The starting design was a 93-residue minibinder that rested two of its helices against its target, a peptidoglycan recognition protein family protein from the Bacillus cereus group. All structures and binding effects described here came from computation, and none should be taken as an experimental result.

Target sequence: MEIKKMLVPESRYSVLCPYPMNPTEITFHNTYNDATALNERNNVANNSTGTSFHIAVDDKEAIQLIPFDRNAWHAGDGNGQGNRHSIGIEICYSMSGGERYRKAELNAAQVIRQLMDMFNIPISKVKTHQERNGKY

Starting binder sequence: LDFLDDDDDEEDEEFYDKMLKYAKKLVDDIDDNEDNEEKLKKIMDIAQRIIMYMGLIVEEGDLSKKQVKAFKKLIEIFGKVFDKALEKYKKLQ

Predicted complex (target, then binder):
């Protein structure tokens, strides 16, 4: 699956991705909504919260919104390993479930496999948000 | 299992059977915890992790055609586990 670049405006970088990063891990999340990957990208680009992640994946496409050489604020660990050293991936449609969500999950597996190869990240460093924090 | 070949079939069958038993255990846990939002979300997270890691192993490209078919069946099964937990979770919202 191709990863489409639709990076947030550079004017947002001091809030959304202020620090350099050499990724060593990958974190994947559910959106717990029915938004598309494009909706998730636009929500991050325009939010007031400063929450961010690198890629949104739905049943049709994958969209990169933060450069991989910069951090994002996705793991809830402040300056911890998740936020400062992992690529954050949001998997759309987790509140829909069914075939659409399953397709989004399998598309995300293809994206994660590409990132693992690109950055030499082993499968043992691909984690959920819950695995990093012990919280749901 | 008809879709497994003779190579490592005993280990593959043991793994497949173990995963089927675990999926049944998760379904029983859903049924026992229909009013417990936190437990339902935990089961959804477990099912998603299993699906993702199986998907990643399939994408690695080292599995036989029979092993890929078995993993795809397990992904479908744990997808139904996720959807069952989600259904109950939504009723509590």

The binder's helix 2 lay across target strands and an adjoining helix. Its Q48 hydrogen-bonded to target N30 and Y101, its M52 and L56 met a nonpolar surface including F28, A109 and I112, and its Y53 hydrogen-bonded to E131 and the V126 backbone. On helix 3, binder D83 formed a salt bridge with target R102, while binder L86, Y89 and K90 gathered around M95 in a target loop. This design served as the first running best.

## Variant 1: D83W+L86M+K90Y

With D83W+L86M+K90Y, predicted binding was greatly reduced. Binder D83 had paired with target R102 and hydrogen-bonded to the G98 backbone, whereas tryptophan merely rested against M95 and G97. The new M86 and Y90 both left target M95 for Y32, giving up K90's hydrogen bond to the loop backbone. Added bulk apparently could not make up for these polar links.

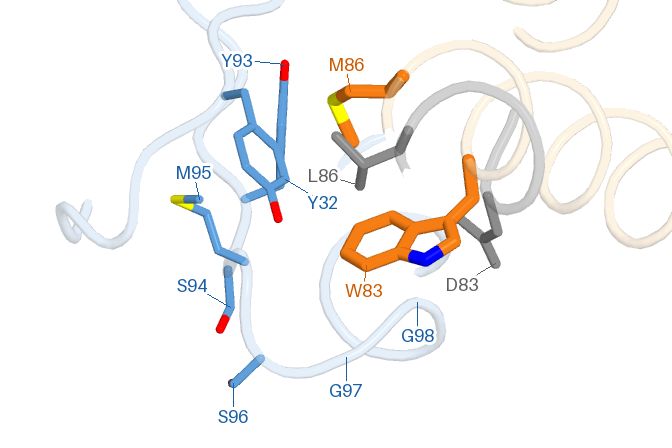
D83W and L86M near target Y32 and the loop from Y93 to G98, with old side chains gray, new ones orange and target residues blue. Only one of the repeated predictions is pictured each time, with dashes for its possible hydrogen bonds; the text follows the consensus of the predictions, so the two can differ.

## Variant 2: Q48G+F82L+L86F

Q48G+F82L+L86F was computed to be highly unfavorable. Glycine, having no side chain, lost binder Q48's contact with target F28 and its hydrogen bonds to N30 and Y101. Binder L82 still touched target Y101, while F86 moved from M95 to G97. Emptying position 48 was a plausible cause, although the helix 3 replacements may have contributed.

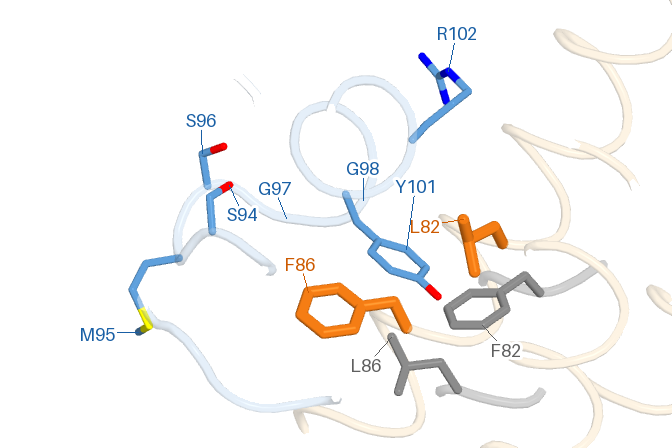
L86F and F82L beside target M95, G97, Y101 and R102.

## Variant 3: Q48H

The single replacement Q48H was predicted to boost binding. Like glutamine, the histidine on helix 2 touched target F28 and hydrogen-bonded to Y101. It lay against N30 and also formed a hydrogen bond to E105. A flat ring able to donate and accept hydrogen bonds seemed well suited to this partly aromatic, partly polar site. The variant became the running best.

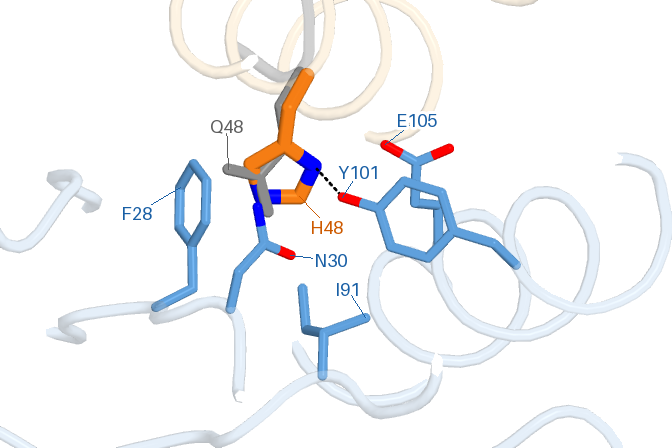
Q48H among target F28, N30, I91, Y101 and E105.

## Variant 4: H48R+L56M+I75N

Predicted binding fell sharply with H48R+L56M+I75N. Arginine stayed against target F28 and N30 but lost histidine's hydrogen bonds to Y101 and E105, forming no salt bridge in their place. Binder M56 kept leucine's partners and added target V126, while N75 lost isoleucine's contact with target L106. Position 48 may have needed precise geometry more than positive charge, though its effect was not isolated.

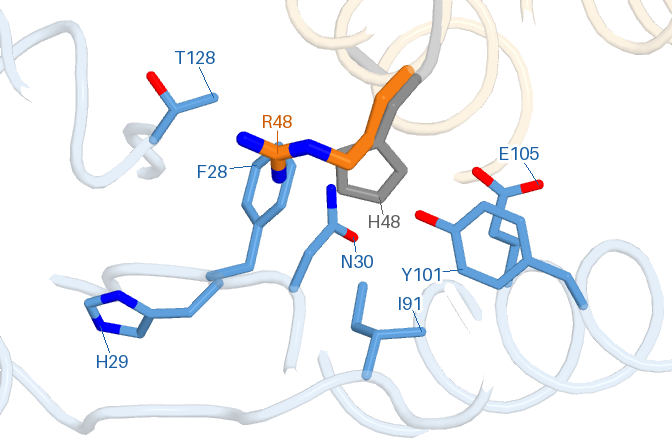
H48R with target F28, N30, Y101 and E105.

## Variant 5: M52H

On its own, M52H was predicted to diminish binding severely. Binder M52 had stretched from F28 and I91 on the target's strands to E105, A108 and A109 on its helix. Histidine retained only the strand contacts. A rigid, polar ring was probably a poor substitute for a flexible, nonpolar chain that could touch both sides of the pocket.

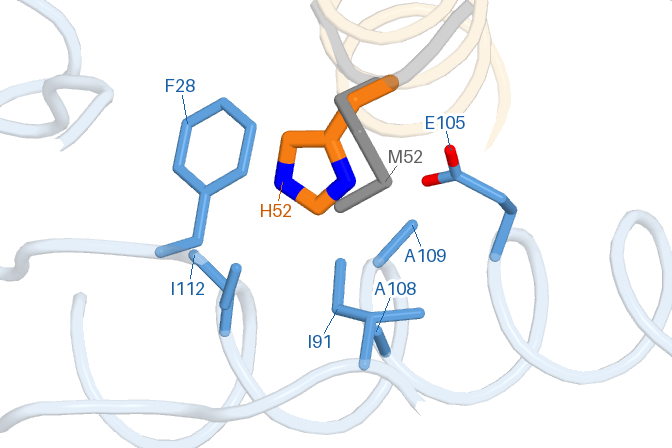
M52H amid target F28, I91, E105, A108 and A109.

## Variant 6: G79A+Y89N+K90A

G79A+Y89N+K90A left predicted binding much reduced. Binder A79 preserved the backbone hydrogen bond to target R102 and added contact with that residue. Farther along helix 3, however, the shorter N89 and A90 no longer reached target M95, and K90's hydrogen bond to its backbone disappeared. Uncovering this methionine was a likely cost, though crowding at position 79 could not be excluded.

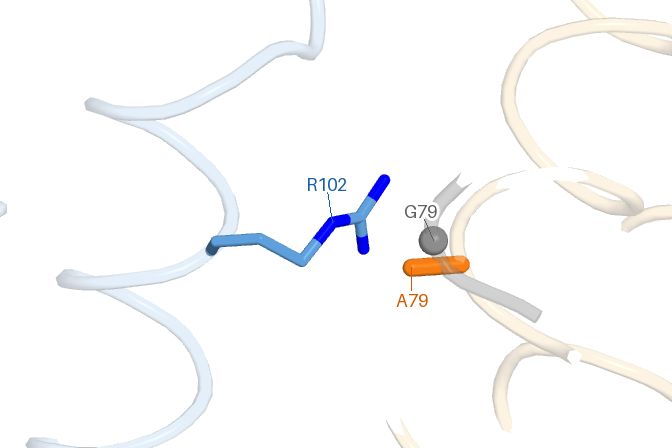
G79A next to target R102.

## Variant 7: K42L+G55V+L56R

The combination K42L+G55V+L56R was computed to be strongly unfavorable. Binder L42 touched target Y136 as lysine had, and V55 gained contact with target L106 and A109. Where binder L56 had nestled against target A109 and I112, arginine only grazed the surface, and binder Y53 lost its hydrogen bond to the V126 backbone. A charge in this nonpolar patch probably outweighed any benefit from valine.

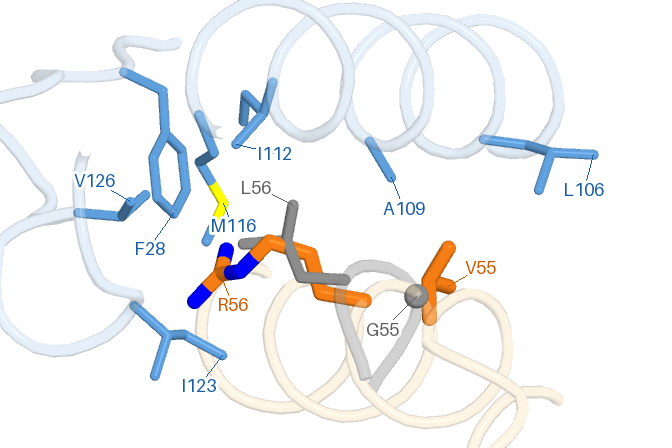
L56R and G55V facing target L106, A109, I112, I123 and V126.

## Variant 8: G55L+E60M+F82Y

Predicted binding was improved by G55L+E60M+F82Y. Binder G55 had scarcely reached target A109, but leucine covered E105, L106 and A109 along the target helix. Binder M60 lay against target R113 and I123, where glutamate had only brushed R113. Binder Y82 kept phenylalanine's contacts with target S94 and Y101 and added a hydrogen bond to the S94 backbone. Any of these could have helped, and all were carried forward in the new running best.

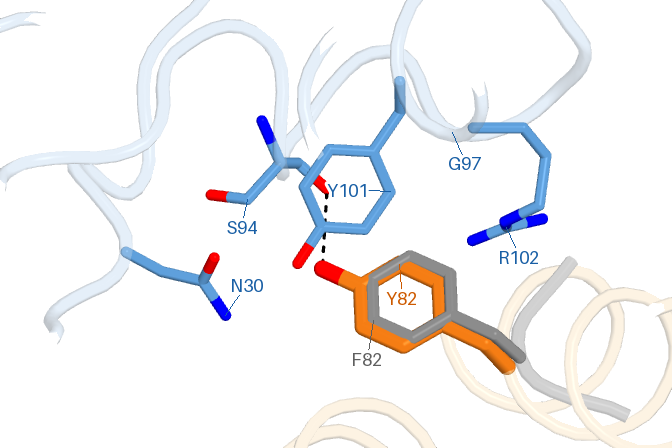
F82Y near target S94, G97, Y101 and R102.

## Variant 9: I46T+H48I+M52F

I46T+H48I+M52F was predicted to diminish binding greatly. Binder T46 lost isoleucine's contact with target Y136. Isoleucine at 48 touched target N30 and Y101 but could not reproduce the hydrogen bonds that histidine made to them and to E105 in the running best. Binder F52 occupied much of methionine's pocket, exchanging target E105 for I112. The lost hydrogen bonds offered the clearest explanation, leaving phenylalanine's own effect uncertain.

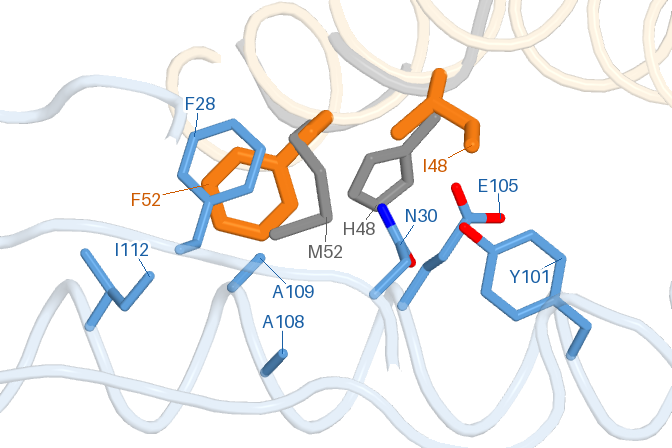
M52F and H48I against target F28, N30, Y101, E105, A109 and I112.

## Variant 10: I46P+E59D+D83R

A large drop in predicted binding followed I46P+E59D+D83R. Binder D59 gained a salt bridge with target R113 but gave up glutamate's contacts with A109 and Q110. Binder R83 put a positive charge beside target R102, replacing attraction with likely repulsion, and lost the hydrogen bond to G98. Proline at 46 did not reach target Y136 and may also have strained helix 2, since it lacks a backbone NH.

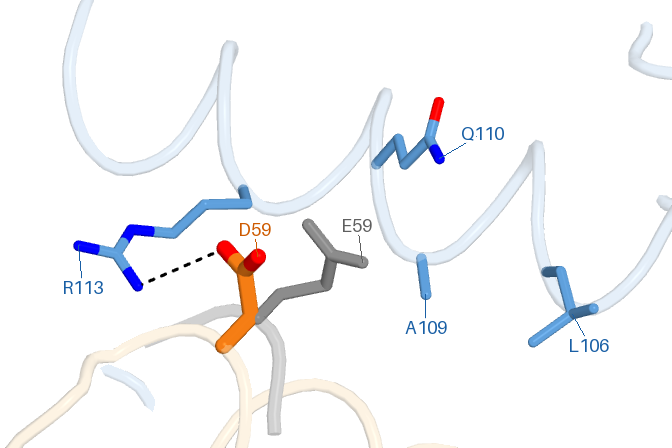
E59D beside target L106, A109, Q110 and R113.

## Variant 11: D45K+D83N+L86Y

D45K+D83N+L86Y was computed to be very unfavorable. Binder K45 touched target Y32 but lost aspartate's hydrogen bonds to Y32 and Q130. Binder N83, similar to aspartate in shape but uncharged, kept neither the R102 salt bridge nor the G98 hydrogen bond. Although binder Y86 gained a hydrogen bond to the target's M95 backbone, binder K90 lost its own. The result suggested that one or both aspartates mattered.

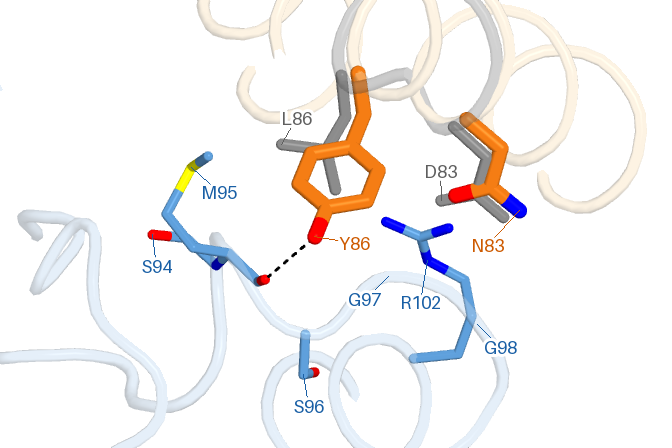
L86Y and D83N along target M95, S96, G97, G98 and R102.

## Variant 12: K41R+E59Y+Y82E

Under K41R+E59Y+Y82E, predicted binding was reduced. Binder R41 stayed against target Y32, and Y59 kept glutamate's partners while adding hydrogen bonds to target Q110 and R113. Binder E82 gained a salt bridge with target R102, but it lost tyrosine's hold on S94 and came near the negatively charged E105. The missing ring and that repulsion may have outweighed the new bonds.

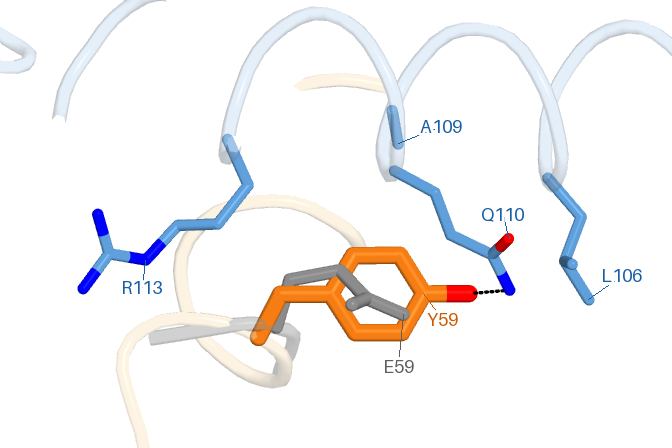
E59Y alongside target L106, A109, Q110 and R113.

## Variant 13: L55Y

L55Y left predicted binding essentially unchanged. Tyrosine covered the same target residues as leucine, namely E105, L106 and A109. This helix 2 position evidently had room for a ring but gained nothing clear from it, and the running best kept leucine.

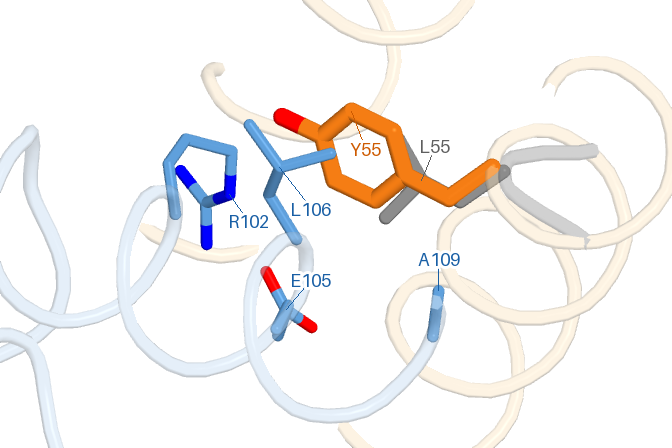
L55Y over target R102, E105, L106 and A109.

## Variant 14: M60E+D62K+Y82F

Predicted binding was about the same with M60E+D62K+Y82F, which was not carried forward. Binder E60 touched target R113 but not I123, and loop position 62 made no lasting target contact with either side chain. Binder F82 remained against target S94 and Y101 without the hydrogen bond. Because this variant undid both companions of G55L, it pointed to L55 as the main source of variant 8's gain, unless K62 masked a loss.

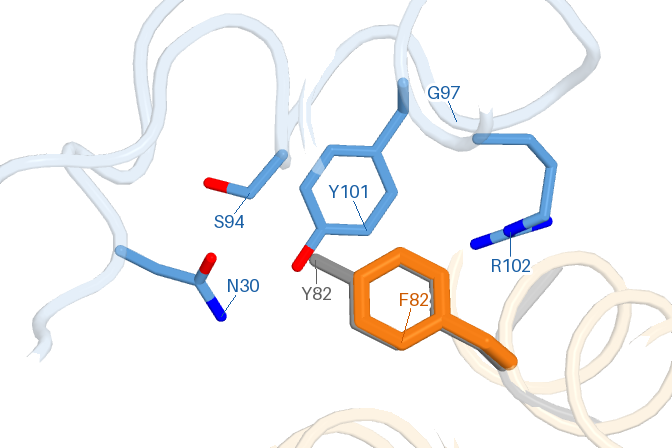
Y82F near target S94, Y101 and R102.

## Variant 15: I46L

I46L was computed to be roughly neutral. Leucine lost isoleucine's contact with target Y136, and binder R49 also slipped away from that tyrosine. These contacts with the target loop appeared to contribute little, and the running best was retained.

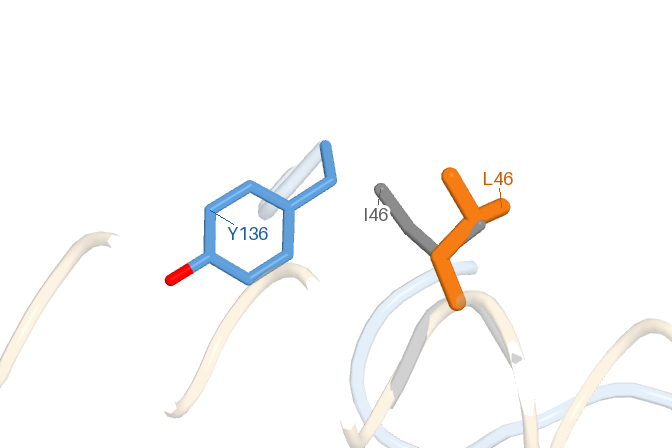
I46L near target Y136.

## Variant 16: I46R

With I46R, predicted binding was virtually unchanged. Arginine made no lasting target contact where isoleucine had touched Y136. Tolerance of a charge suggested that this helix 2 position could face solvent. The replacement was not adopted.

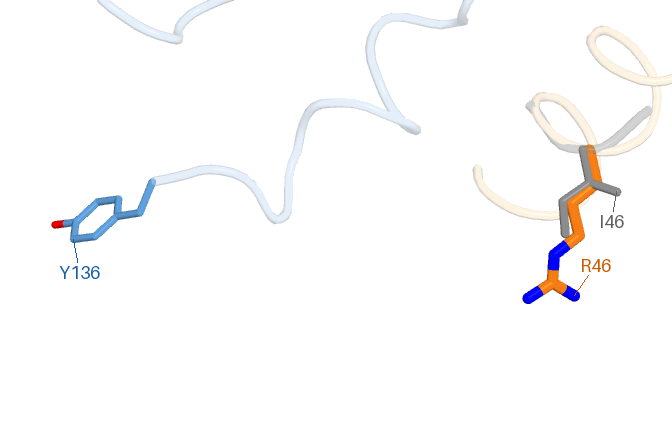
I46R in the vicinity of target Y136.

## Variant 17: M52N

M52N was predicted to diminish binding. Asparagine kept contact with target F28 and gained a hydrogen bond to E105, but it fell short of I91, A108 and A109. Binder L55 and L56 also lost touch with target A109. As with histidine, a polar side chain seemed unable to fill methionine's pocket, although the penalty here was smaller.

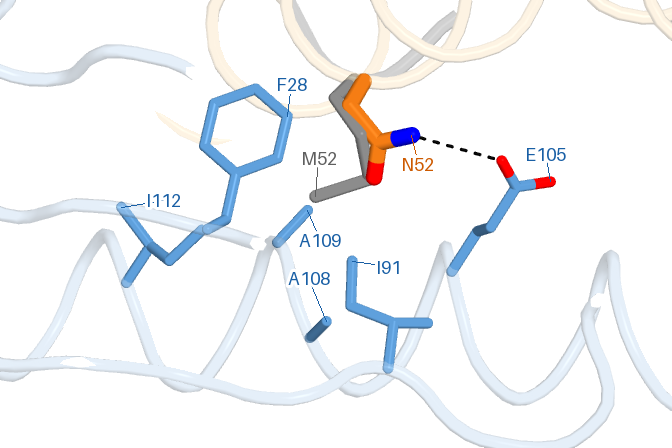
M52N within reach of target F28 and E105, with I91, A108 and A109 nearby.

## Variant 18: I57V

Predicted binding barely moved with I57V, and the running best stood. Both side chains only skimmed target I123, so shortening this helix 2 residue removed little. Binder Y53 lost its F28 contact and its hydrogen bond to the target's V126 backbone, and the contacts did not explain why this cost so little.

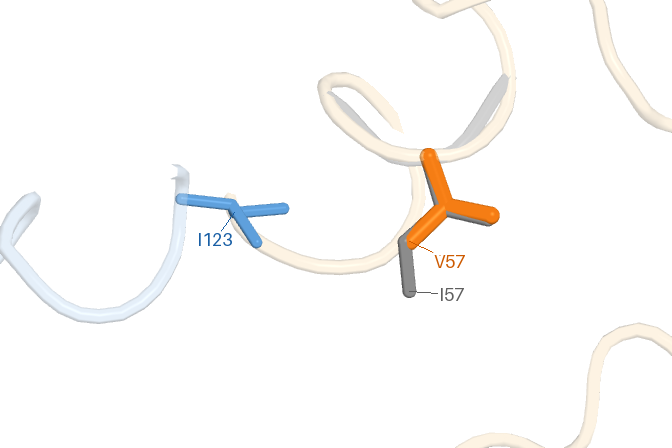
I57V beside target I123.

## Variant 19: I46F

I46F had no appreciable effect on predicted binding and was not kept. Despite its aromatic ring, phenylalanine made no stable contact with target Y136, which isoleucine had touched. Together with the leucine and arginine results, this suggested that position 46 contributed little to recognition.

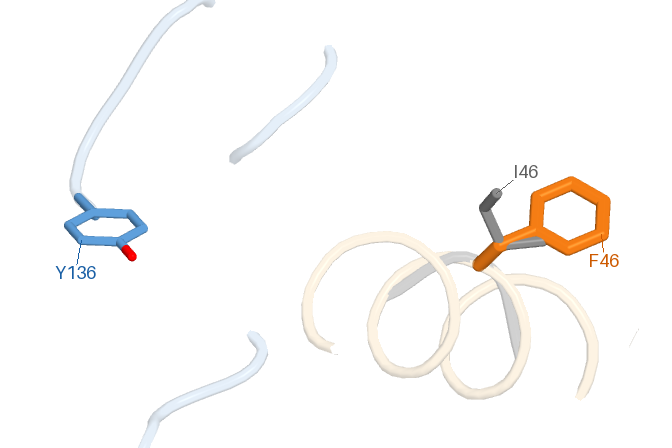
I46F with target Y136.

## The overall best and the target's preferences

The overall best was variant 8, which differed from the start by Q48H+G55L+E60M+F82Y. Its predicted binding was greatly improved over the starting design, and its interface was modelled with confidence.

Final binder sequence: LDFLDDDDDEEDEEFYDKMLKYAKKLVDDIDDNEDNEEKLKKIMDIAHRIIMYMLLIVEMGDLSKKQVKAFKKLIEIFGKVYDKALEKYKKLQ

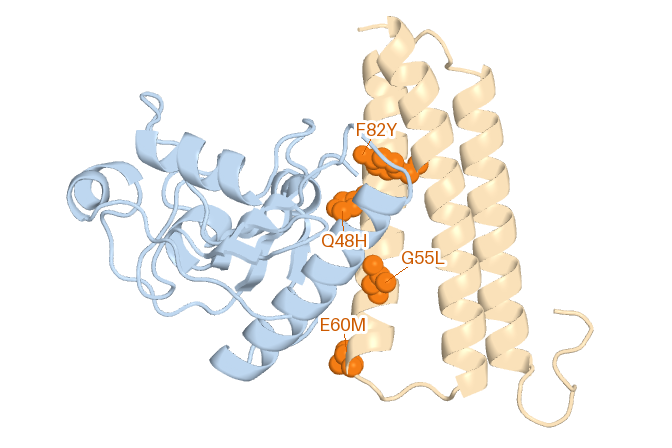
The final complex, with the target pale blue, the binder pale orange and the side chains that differ from the start as orange spheres.

The predictions favored a helix 2 that combined well-placed hydrogen bonds with nonpolar coverage. The firmest evidence, from single replacements, supported histidine at binder position 48, linking target N30, Y101 and E105, and methionine at 52, spanning the pocket between target F28 and A109. Position 55 appeared to want a sizeable side chain over target L106 and A109, with leucine and tyrosine serving about equally.

Variants with several replacements gave more tentative support to a nonpolar residue at binder position 56 and aspartate at 45, facing target Y32 and Q130. On helix 3, they favored an aromatic ring at 82 against target Y101, aspartate at 83 opposite R102, and side chains at 86, 89 and 90 that covered M95. Binder Y53 and R49 engaged target E131 but were never replaced, while positions 46, 57, 60 and 62 seemed to allow some freedom.

The predictions argued against polar side chains at binder position 52 and, less directly, against losing the hydrogen bonds at 48, placing a charge at 56 or setting like charges beside target R102 and E105. New hydrogen bonds and salt bridges were not enough when they came at the expense of established contacts.